A minibinder for small ribosomal subunit protein bS6

A lone tryptophan sits on the strands that form the binding site of our target, bS6, a protein of the bacterial small ribosomal subunit. Beside it lies a hydrophobic patch edged by charged residues.

Target sequence: MRSYEIMFAINPQLEDKELDSLLDKVKKLITEAKGEITKTNKWGKRKLAYEIKDFTDAIYVVLNFSVDEKIIAELERVIKLEERVIRYLLTLKDKEKIQNKDS

Starting binder sequence: PFYYLEELKPLVENARQSEDLDDVYTFAFAVRFIGLNALEGLEILRREGKVSEEVLREAREAVRNAMELAQAAVERREREAAQ

Modelled complex:
């Protein structure tokens, strides 16, 4: 189990119900793999720094979750196929296993 | 126009001011996400001849600096939470 954070830039034309359905699809992949959704932050519609795929805005959502790292490849594969997701970024938040070379 | 700096600056400040470590992580993450997206867009414009190499270089430095400030805020708050 590792802790992750993912941020989505989502098609701004989605209605709330469609947005919730999309997020539930992603959350279900995590929970079915015995992961946990620890926080959902809907930041709402924000202007993009640069026009992407003819969008000047996006709905931003941040999910915090934990799941077995083996699930991450499948999760990203599903997200990459989702046309309603304009961009995403996934990062590992787990610092407990950081082992740096000593100076 | 390069309004991405107007978006990044408040996010860096929010990361530095937040007392909740999870919020600090989220603001720092947003700095990285927005910054990297802006650089990708500027690179496309540079290849099209609409942005100079110097402007792109300055943008890369500005984004890197914002990310470093946000990461420092993360590390500071982590040390405080560990006490």
């Amino acid at each position: 189990m590792r802790s992750y954070e993912i941020m989505f830039a989502i098609n701004p034309q989605l209605e709330d119900k469609e947005l919730d359905s999309l997020l539930d699809k992603v959350k279900k992949l995590i929970t079915e793999a015995k992961g946990e959704i620890t926080k959902t932050n809907k930041w709402g519609k924000r202007k993009l720094a640069y026009e992407i795929k003819d969008f000047t805005d996006a709905i931003y959502v941040v999910l915090n979750f934990s799941v077995d790292e083996k699930i991450i490849a499948e999760l990203e594969r599903v997200i990459k196929l989702e046309e309603r997701v304009i961009r995403y970024l996934l990062t590992l938040k787990d610092k407990e296993k950081i082992q740096n070379k000593d100076s | 126009p390069f309004y991405y700096l107007e978006e990044l600056k408040p996010l860096v400040e929010n990361a530095r001011q937040s007392e909740d470590l999870d919020d600090v992580y989220t603001f720092a993450f947003a700095v990285r996400f927005i910054g990297l997206n802006a650089l990708e867009g500027l690179e496309i414009l540079r290849r099209e001849g609409k942005v100079s190499e110097e402007v792109l270089r300055e943008a890369r430095e500005a984004v890197r600096n914002a990310m470093e400030l946000a990461q420092a805020a993360v590390e500071r708050r982590e040390r405080e939470a560990a006490q």

The 83-residue binder lays its second helix across these strands, while its first helix reaches the target's Trp43 and a nearby loop. All structures and binding changes here are computed predictions, not observations. Each design is made from, and compared with, the current lead, the best design so far.

1. Does F33M make this a better binder? Result: No, a worse one is predicted. The binder's Phe33, midway along helix 2, nestles among the target's Met7, Phe8, Ala9, Tyr60, Arg87, Tyr88 and Leu89. Methionine yields no reliable pose; a flexible chain probably fills this patch less well than a ring.

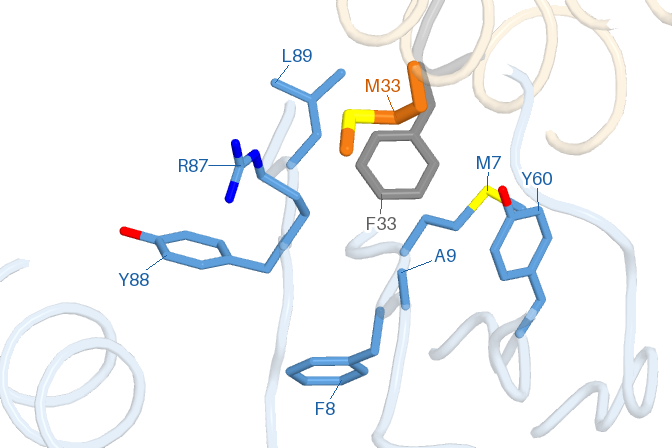
F33M laid onto the earlier pose, old side chain gray and new orange, with target residues including Met7 and Tyr60 blue. In every panel, a dashed line is a polar contact in that particular model; only those that persist from model to model count as bonds in the text.

2. Does T26S raise, lower or preserve binding? Result: It lowers predicted binding. The binder's Thr26, on helix 2, hydrogen-bonds to the target's Glu5 and rests against Trp43 and Val62. Serine keeps the hydroxyl but drops a methyl group, which may cost packing, although its placement is uncertain.

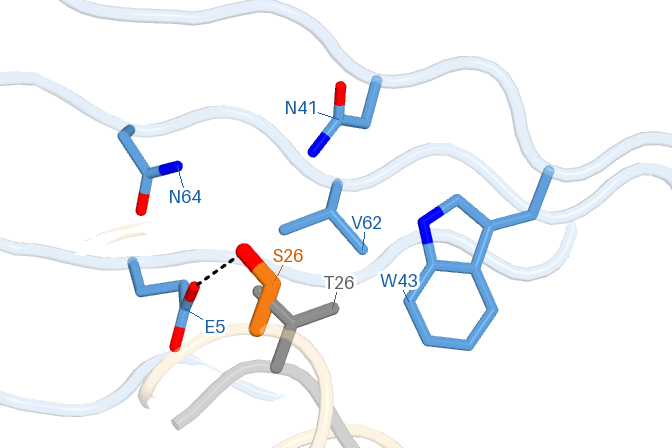
T26S with the target's Glu5, Trp43 and Val62.

3. Are F33M, I34Y and L45I together deleterious to binding? Result: Yes, severely, in the prediction. Besides removing the Phe33 ring, they alter binder residues Ile34 and Leu45, which touch the target's Tyr60 and Tyr50 respectively. No dependable pose emerges to show which change matters most.

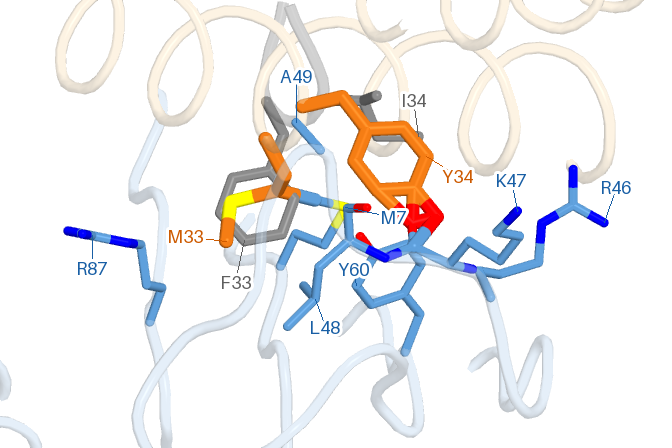
F33M and I34Y with the target's Met7, Tyr60 and Arg87.

4. Is binding preserved, improved or reduced following T26E, F33L and G41Y? Result: Predicted binding is greatly reduced. Glutamate may repel the target's Glu5, leucine offers less surface than phenylalanine, and tyrosine adds bulk where the binder's Gly41 grazes the target's Tyr50. Without a trustworthy pose, these remain possibilities.

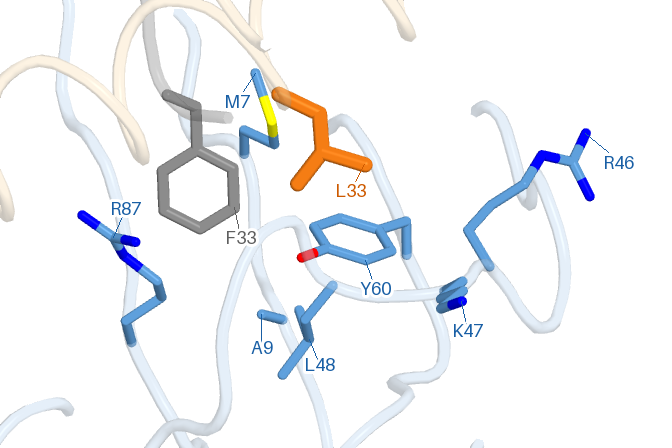
F33L with the target's Met7, Ala9 and Tyr60.

5. Does F29L make this a better binder? Result: Yes, a far better one is predicted. On helix 2, the binder's Phe29 touches the target's Glu5, Ile6, Met7, Leu89 and Thr91. Leucine keeps all but Thr91 in this pose, and the binder's Phe27 leaves the target's Trp43. Lost contacts hardly explain a gain; perhaps the smaller side chain seats the helix more comfortably. This design becomes the current lead.

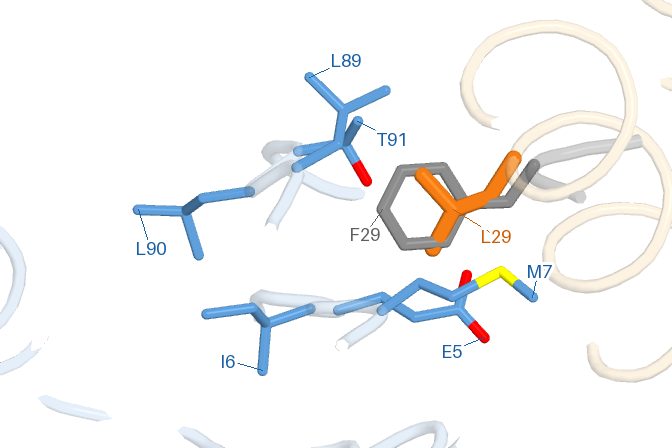
F29L with the target's Glu5, Met7 and Leu89.

6. Do Y4V, E7W and L29K raise, lower or preserve binding? Result: They sharply lower computed binding. On binder helix 1, position 4 moves from the target's Tyr50 to Leu48, and Trp7 meets the target's Arg46. The binder's Lys29 forms a salt bridge with the target's Glu5 and a hydrogen bond to Thr91, but leaves Ile6 and Leu89. The binder shifts, losing contacts with the target's Lys93 and Val62. The new polar bonds apparently cannot compensate.

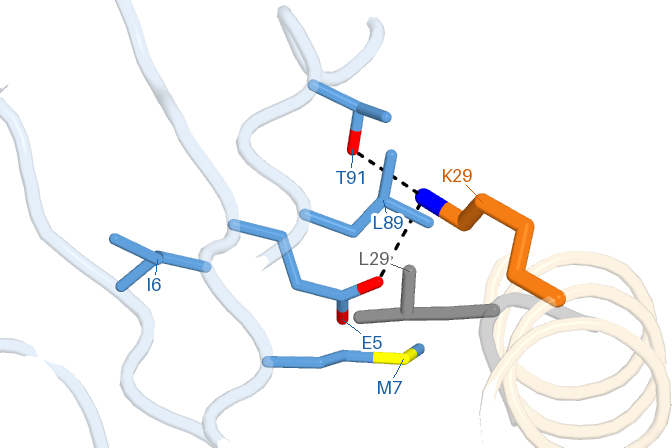
L29K with the target's Glu5, Met7 and Thr91.

7. Is L29I deleterious to binding? Result: Yes, as modelled. Isoleucine keeps leucine's partners and adds the target's Thr91. The binder's Thr26 and Phe27 also gain contacts, while its Leu42 leaves the target's Tyr50. These changes do not explain the decline; branching next to the backbone may suit this helical position less well.

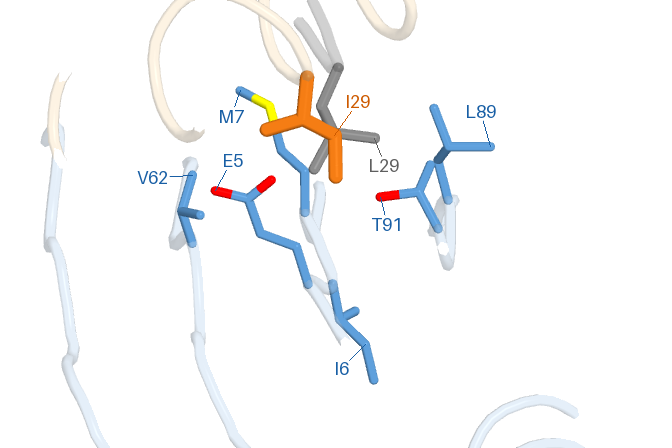
L29I with the target's Met7, Leu89 and Thr91.

8. Is binding preserved, improved or reduced following Y25R, T26S and N37Q? Result: Predicted binding is improved. Along helix 2, Gln37 trades packing against the target's Ile52 and Arg87 for a hydrogen bond to its Ala49 backbone. The binder's Glu40 gains the target's Tyr50 as binder residues Leu42 and Leu45 release it. Ser26 keeps only its bond to the target's Glu5, and Arg25 sits near the target's like-charged Lys93. No mutation can take sole credit, and T26S alone was unfavorable earlier. All three enter the current lead.

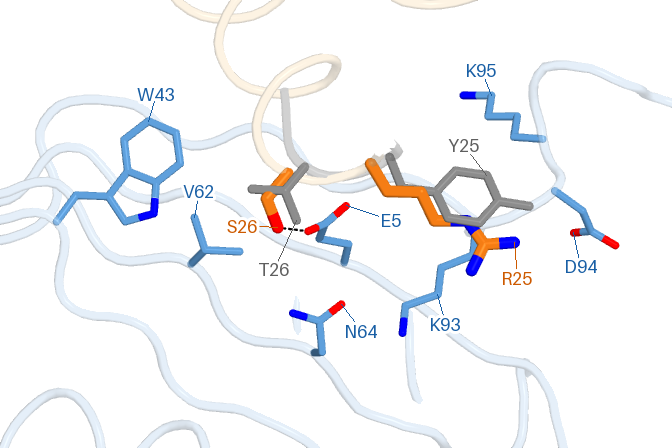
T26S and Y25R with the target's Glu5, Trp43 and Lys93.

9. Does Y4F make this a better binder? Result: No, it is predicted to be about the same. The binder's Tyr4 only brushes the target's Ala49, and phenylalanine finds no lasting partner, so the hydroxyl seems dispensable here. The current lead keeps tyrosine.

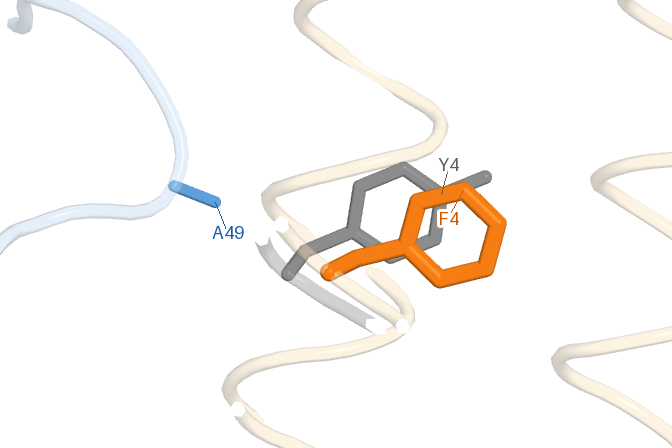
Y4F with the target's Ala49.

10. Do D23N, E40K and E78Q raise, lower or preserve binding? Result: They lower predicted binding greatly. Helix 2 loses salt bridges at both sites: Asn23 retains only a hydrogen bond to the target's Lys39, and Lys40 loses the target's Arg87, along with the hydrogen bond to its Tyr50. Position 78, on helix 3, has no stable target contact either way, so the lost bridges are the likelier cause.

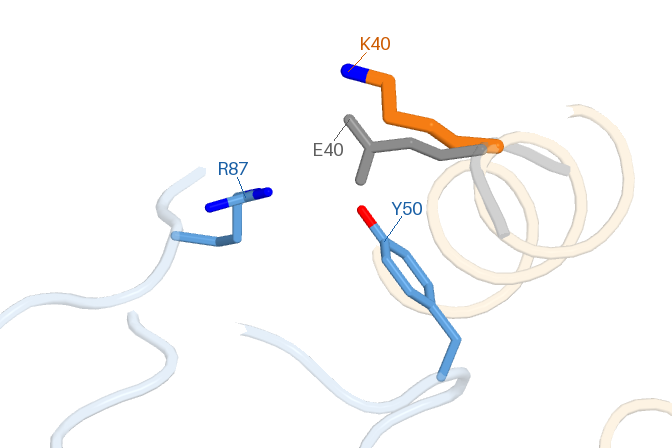
E40K with the target's Tyr50 and Arg87.

11. Is F33G deleterious to binding? Result: Yes, a large loss is predicted. Glycine removes the whole side chain that covers the patch around the target's Met7 and Tyr60, and the binder can no longer be placed reliably. An unfilled patch and a looser helix could both contribute.

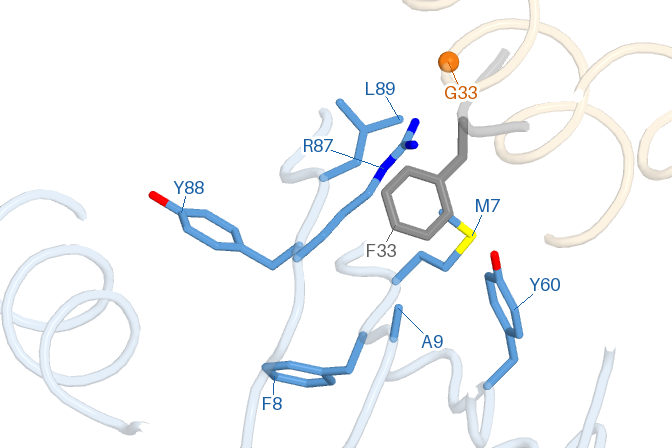
F33G with the target's Met7, Tyr60 and Leu89.

12. Is binding preserved, improved or reduced following L29I, Q37D and E68R? Result: Modelled binding is much reduced, with no convincing pose. L29I is already unfavorable alone in an earlier lead, and aspartate cannot donate a hydrogen bond to the target's Ala49 backbone as glutamine can. The binder's Glu68, on helix 3, has no regular target partner to lose.

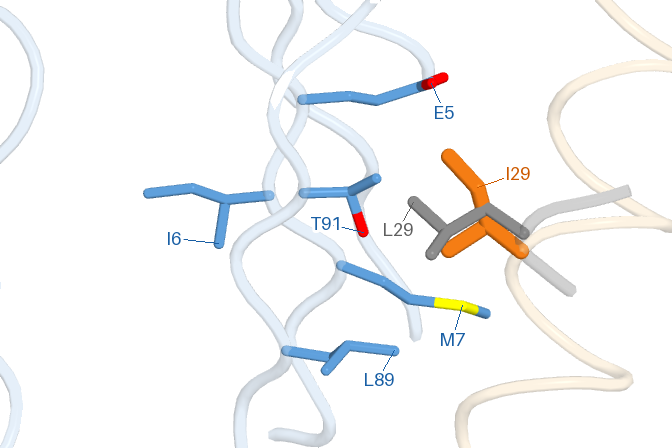
L29I with the target's Glu5, Met7 and Leu89.

13. Do D22E, S26E and Q37D make this a better binder? Result: No, a far worse one is expected. The binder's Glu22 keeps the salt bridge to the target's Lys93, and Asp37 swaps the target's Ala49 for a bridge to its Arg87. The binder's Glu26 gains the target's Lys39, Asn41, Trp43 and Val62, but brings negative charge close to its Glu5. That repulsion, or the lost backbone bond, may outweigh the added contacts.

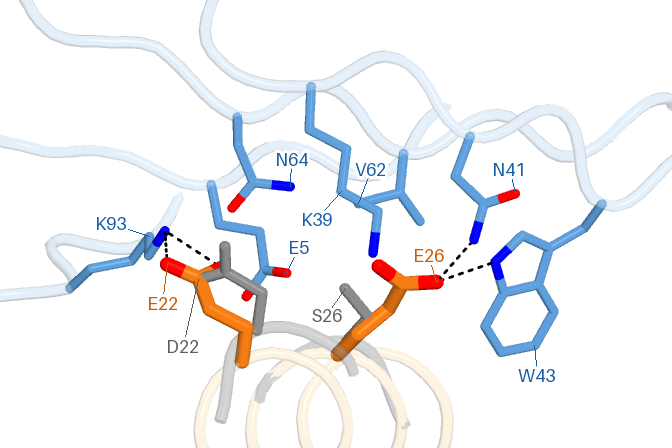
S26E and D22E with the target's Glu5, Lys39 and Lys93.

14. Does E40M raise, lower or preserve binding? Result: It lowers computed binding steeply. Methionine still lies against the target's Tyr50 but loses glutamate's hydrogen bond to it and the salt bridge to the target's Arg87. The binder's Gln37 also releases the target's Ala49. Packing alone appears insufficient here.

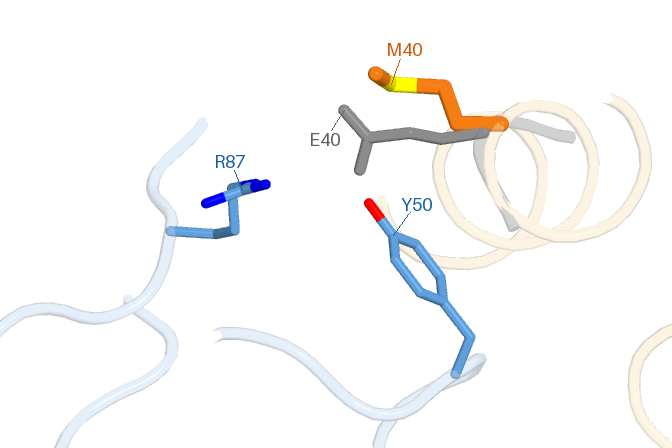
E40M with the target's Tyr50 and Arg87.

15. Is E40K deleterious to binding? Result: Yes, strongly, by prediction. Lysine touches the target's Tyr50 but makes neither polar bond, and its charge matches that of the target's Arg87. The binder's Glu7 also loses its bridge to the target's Arg46. This mutation alone could account for the large drop in design 10.

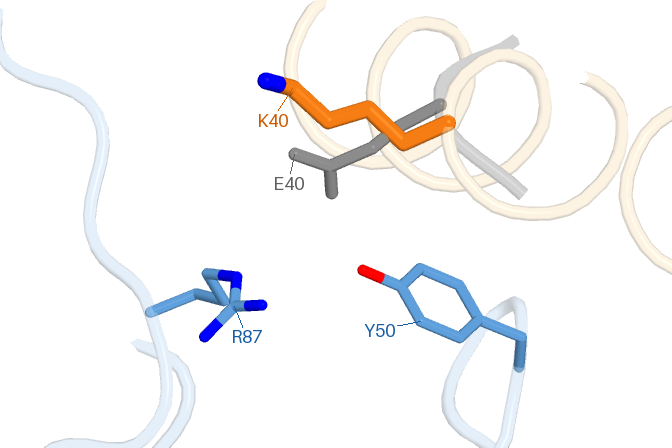
E40K beside the target's Tyr50 and Arg87.

16. Is binding preserved, improved or reduced following E40A? Result: Predicted binding is heavily reduced. Alanine retains contact with the target's Tyr50, but glutamate's polar bonds vanish, as does the bond from the binder's Gln37 to the target's Ala49. Small, hydrophobic and positive replacements all fare badly, pointing to the carboxylate as the important feature.

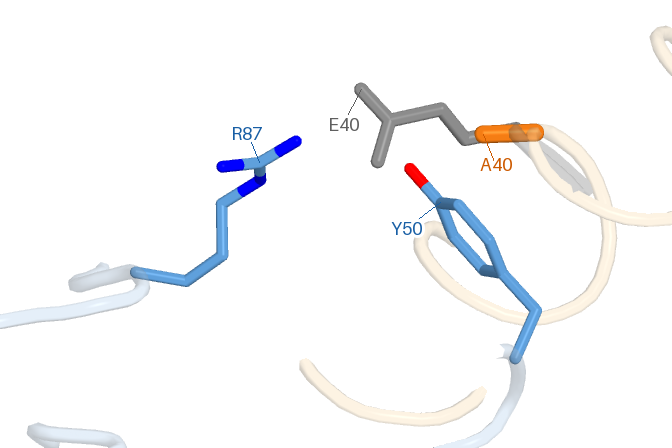
E40A with the target's Tyr50 and Arg87.

17. Does L11K make this a better binder? Result: No, it is modelled as worse. On binder helix 1, both leucine and lysine lean against the target's Trp43, but the bridge from the binder's Glu7 to the target's Arg46 disappears. A charged side chain may also be a poorer neighbor for the tryptophan ring here.

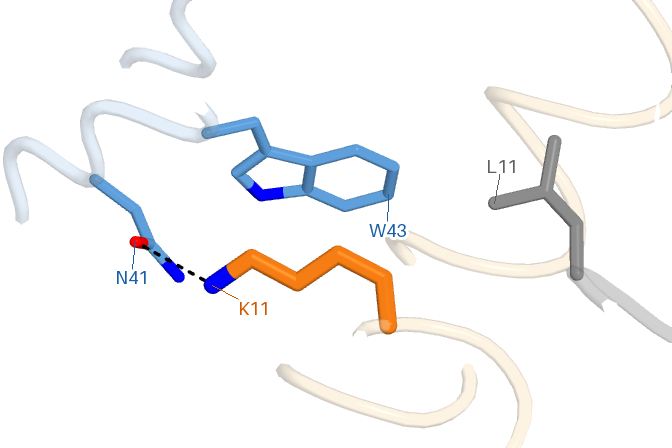
L11K, with the old binder laid onto the new pose, beside the target's Asn41 and Trp43.

18. Does E7Q raise, lower or preserve binding? Result: It raises predicted binding. This helix 1 position gives up its salt bridge with the target's Arg46 to lie against neighboring Lys47 and hydrogen-bond to its backbone. The binder's Tyr4 and Leu36 gain the target's Tyr50 and Leu89 respectively, while binder residues Leu11 and Asp22 lose the target's Trp43 and Lys93. The backbone bond may hold the loop better than a pair of flexible charged side chains. This design becomes the current lead.

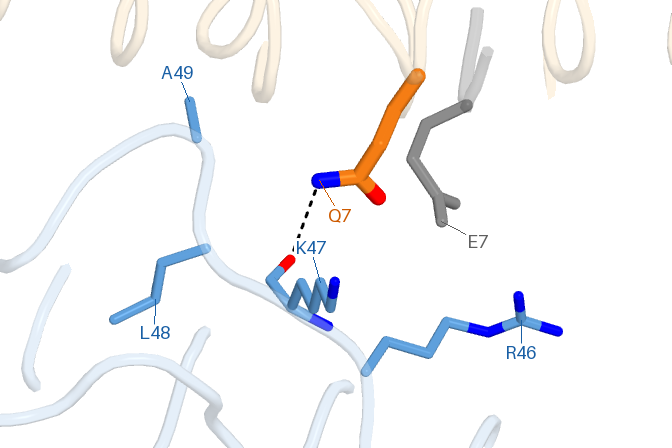
E7Q with the target's Arg46 and Lys47.

19. Are Q7D, A30F and G41S together deleterious to binding? Result: Yes, a severe loss is predicted, and the pose is unresolved. Aspartate may forfeit the bond to the target's Lys47, phenylalanine may crowd the space where the binder's Ala30 meets the target's Met7 and Trp43, and serine adds a side chain near the target's Tyr50. Their effects cannot be separated.

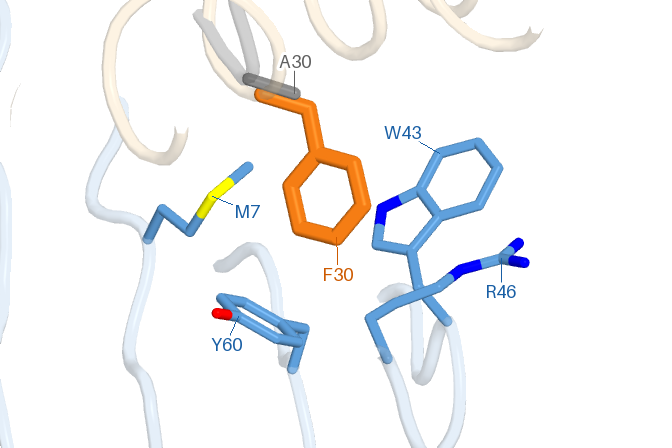
A30F with the target's Met7, Trp43 and Tyr60.

The best design overall is design 18, which carries E7Q, Y25R, T26S, F29L and N37Q. It is predicted to bind far better than the start, with a confidently modelled interface.

Final binder sequence: PFYYLEQLKPLVENARQSEDLDDVRSFALAVRFIGLQALEGLEILRREGKVSEEVLREAREAVRNAMELAQAAVERREREAAQ

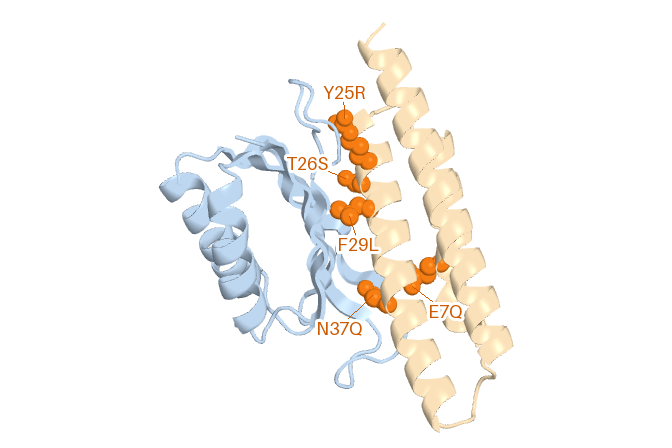
The final complex, target pale blue and binder pale orange, with side chains that differ from the start as orange spheres.

What does this target want from a binder? The predictions favor a helix with a hydrophobic center and well-placed polar groups on either side. Binder position 33 does best with phenylalanine, covering the patch around the target's Met7, Tyr60 and Leu89. Position 29 prefers leucine to phenylalanine or isoleucine. Position 40 calls for glutamate, which engages both the target's Arg87 and its Tyr50.

Around these anchors, the predictions favor glutamine at binder position 7, bonding to the backbone of the target's loop, and leucine over lysine at 11. Glutamine at 37 reaches the same loop, though its benefit appears only alongside Y25R and T26S. A small hydroxyl side chain at 26 pairs with the target's Glu5, and aspartate at 23 with its Lys39.

For predicted binding, avoid removing the ring at binder position 33 or the carboxylate at 40. Combined mutations also caution, less firmly, against lysine at 29, acids at 26 or 37, and bulk at 30, even where a replacement makes new contacts.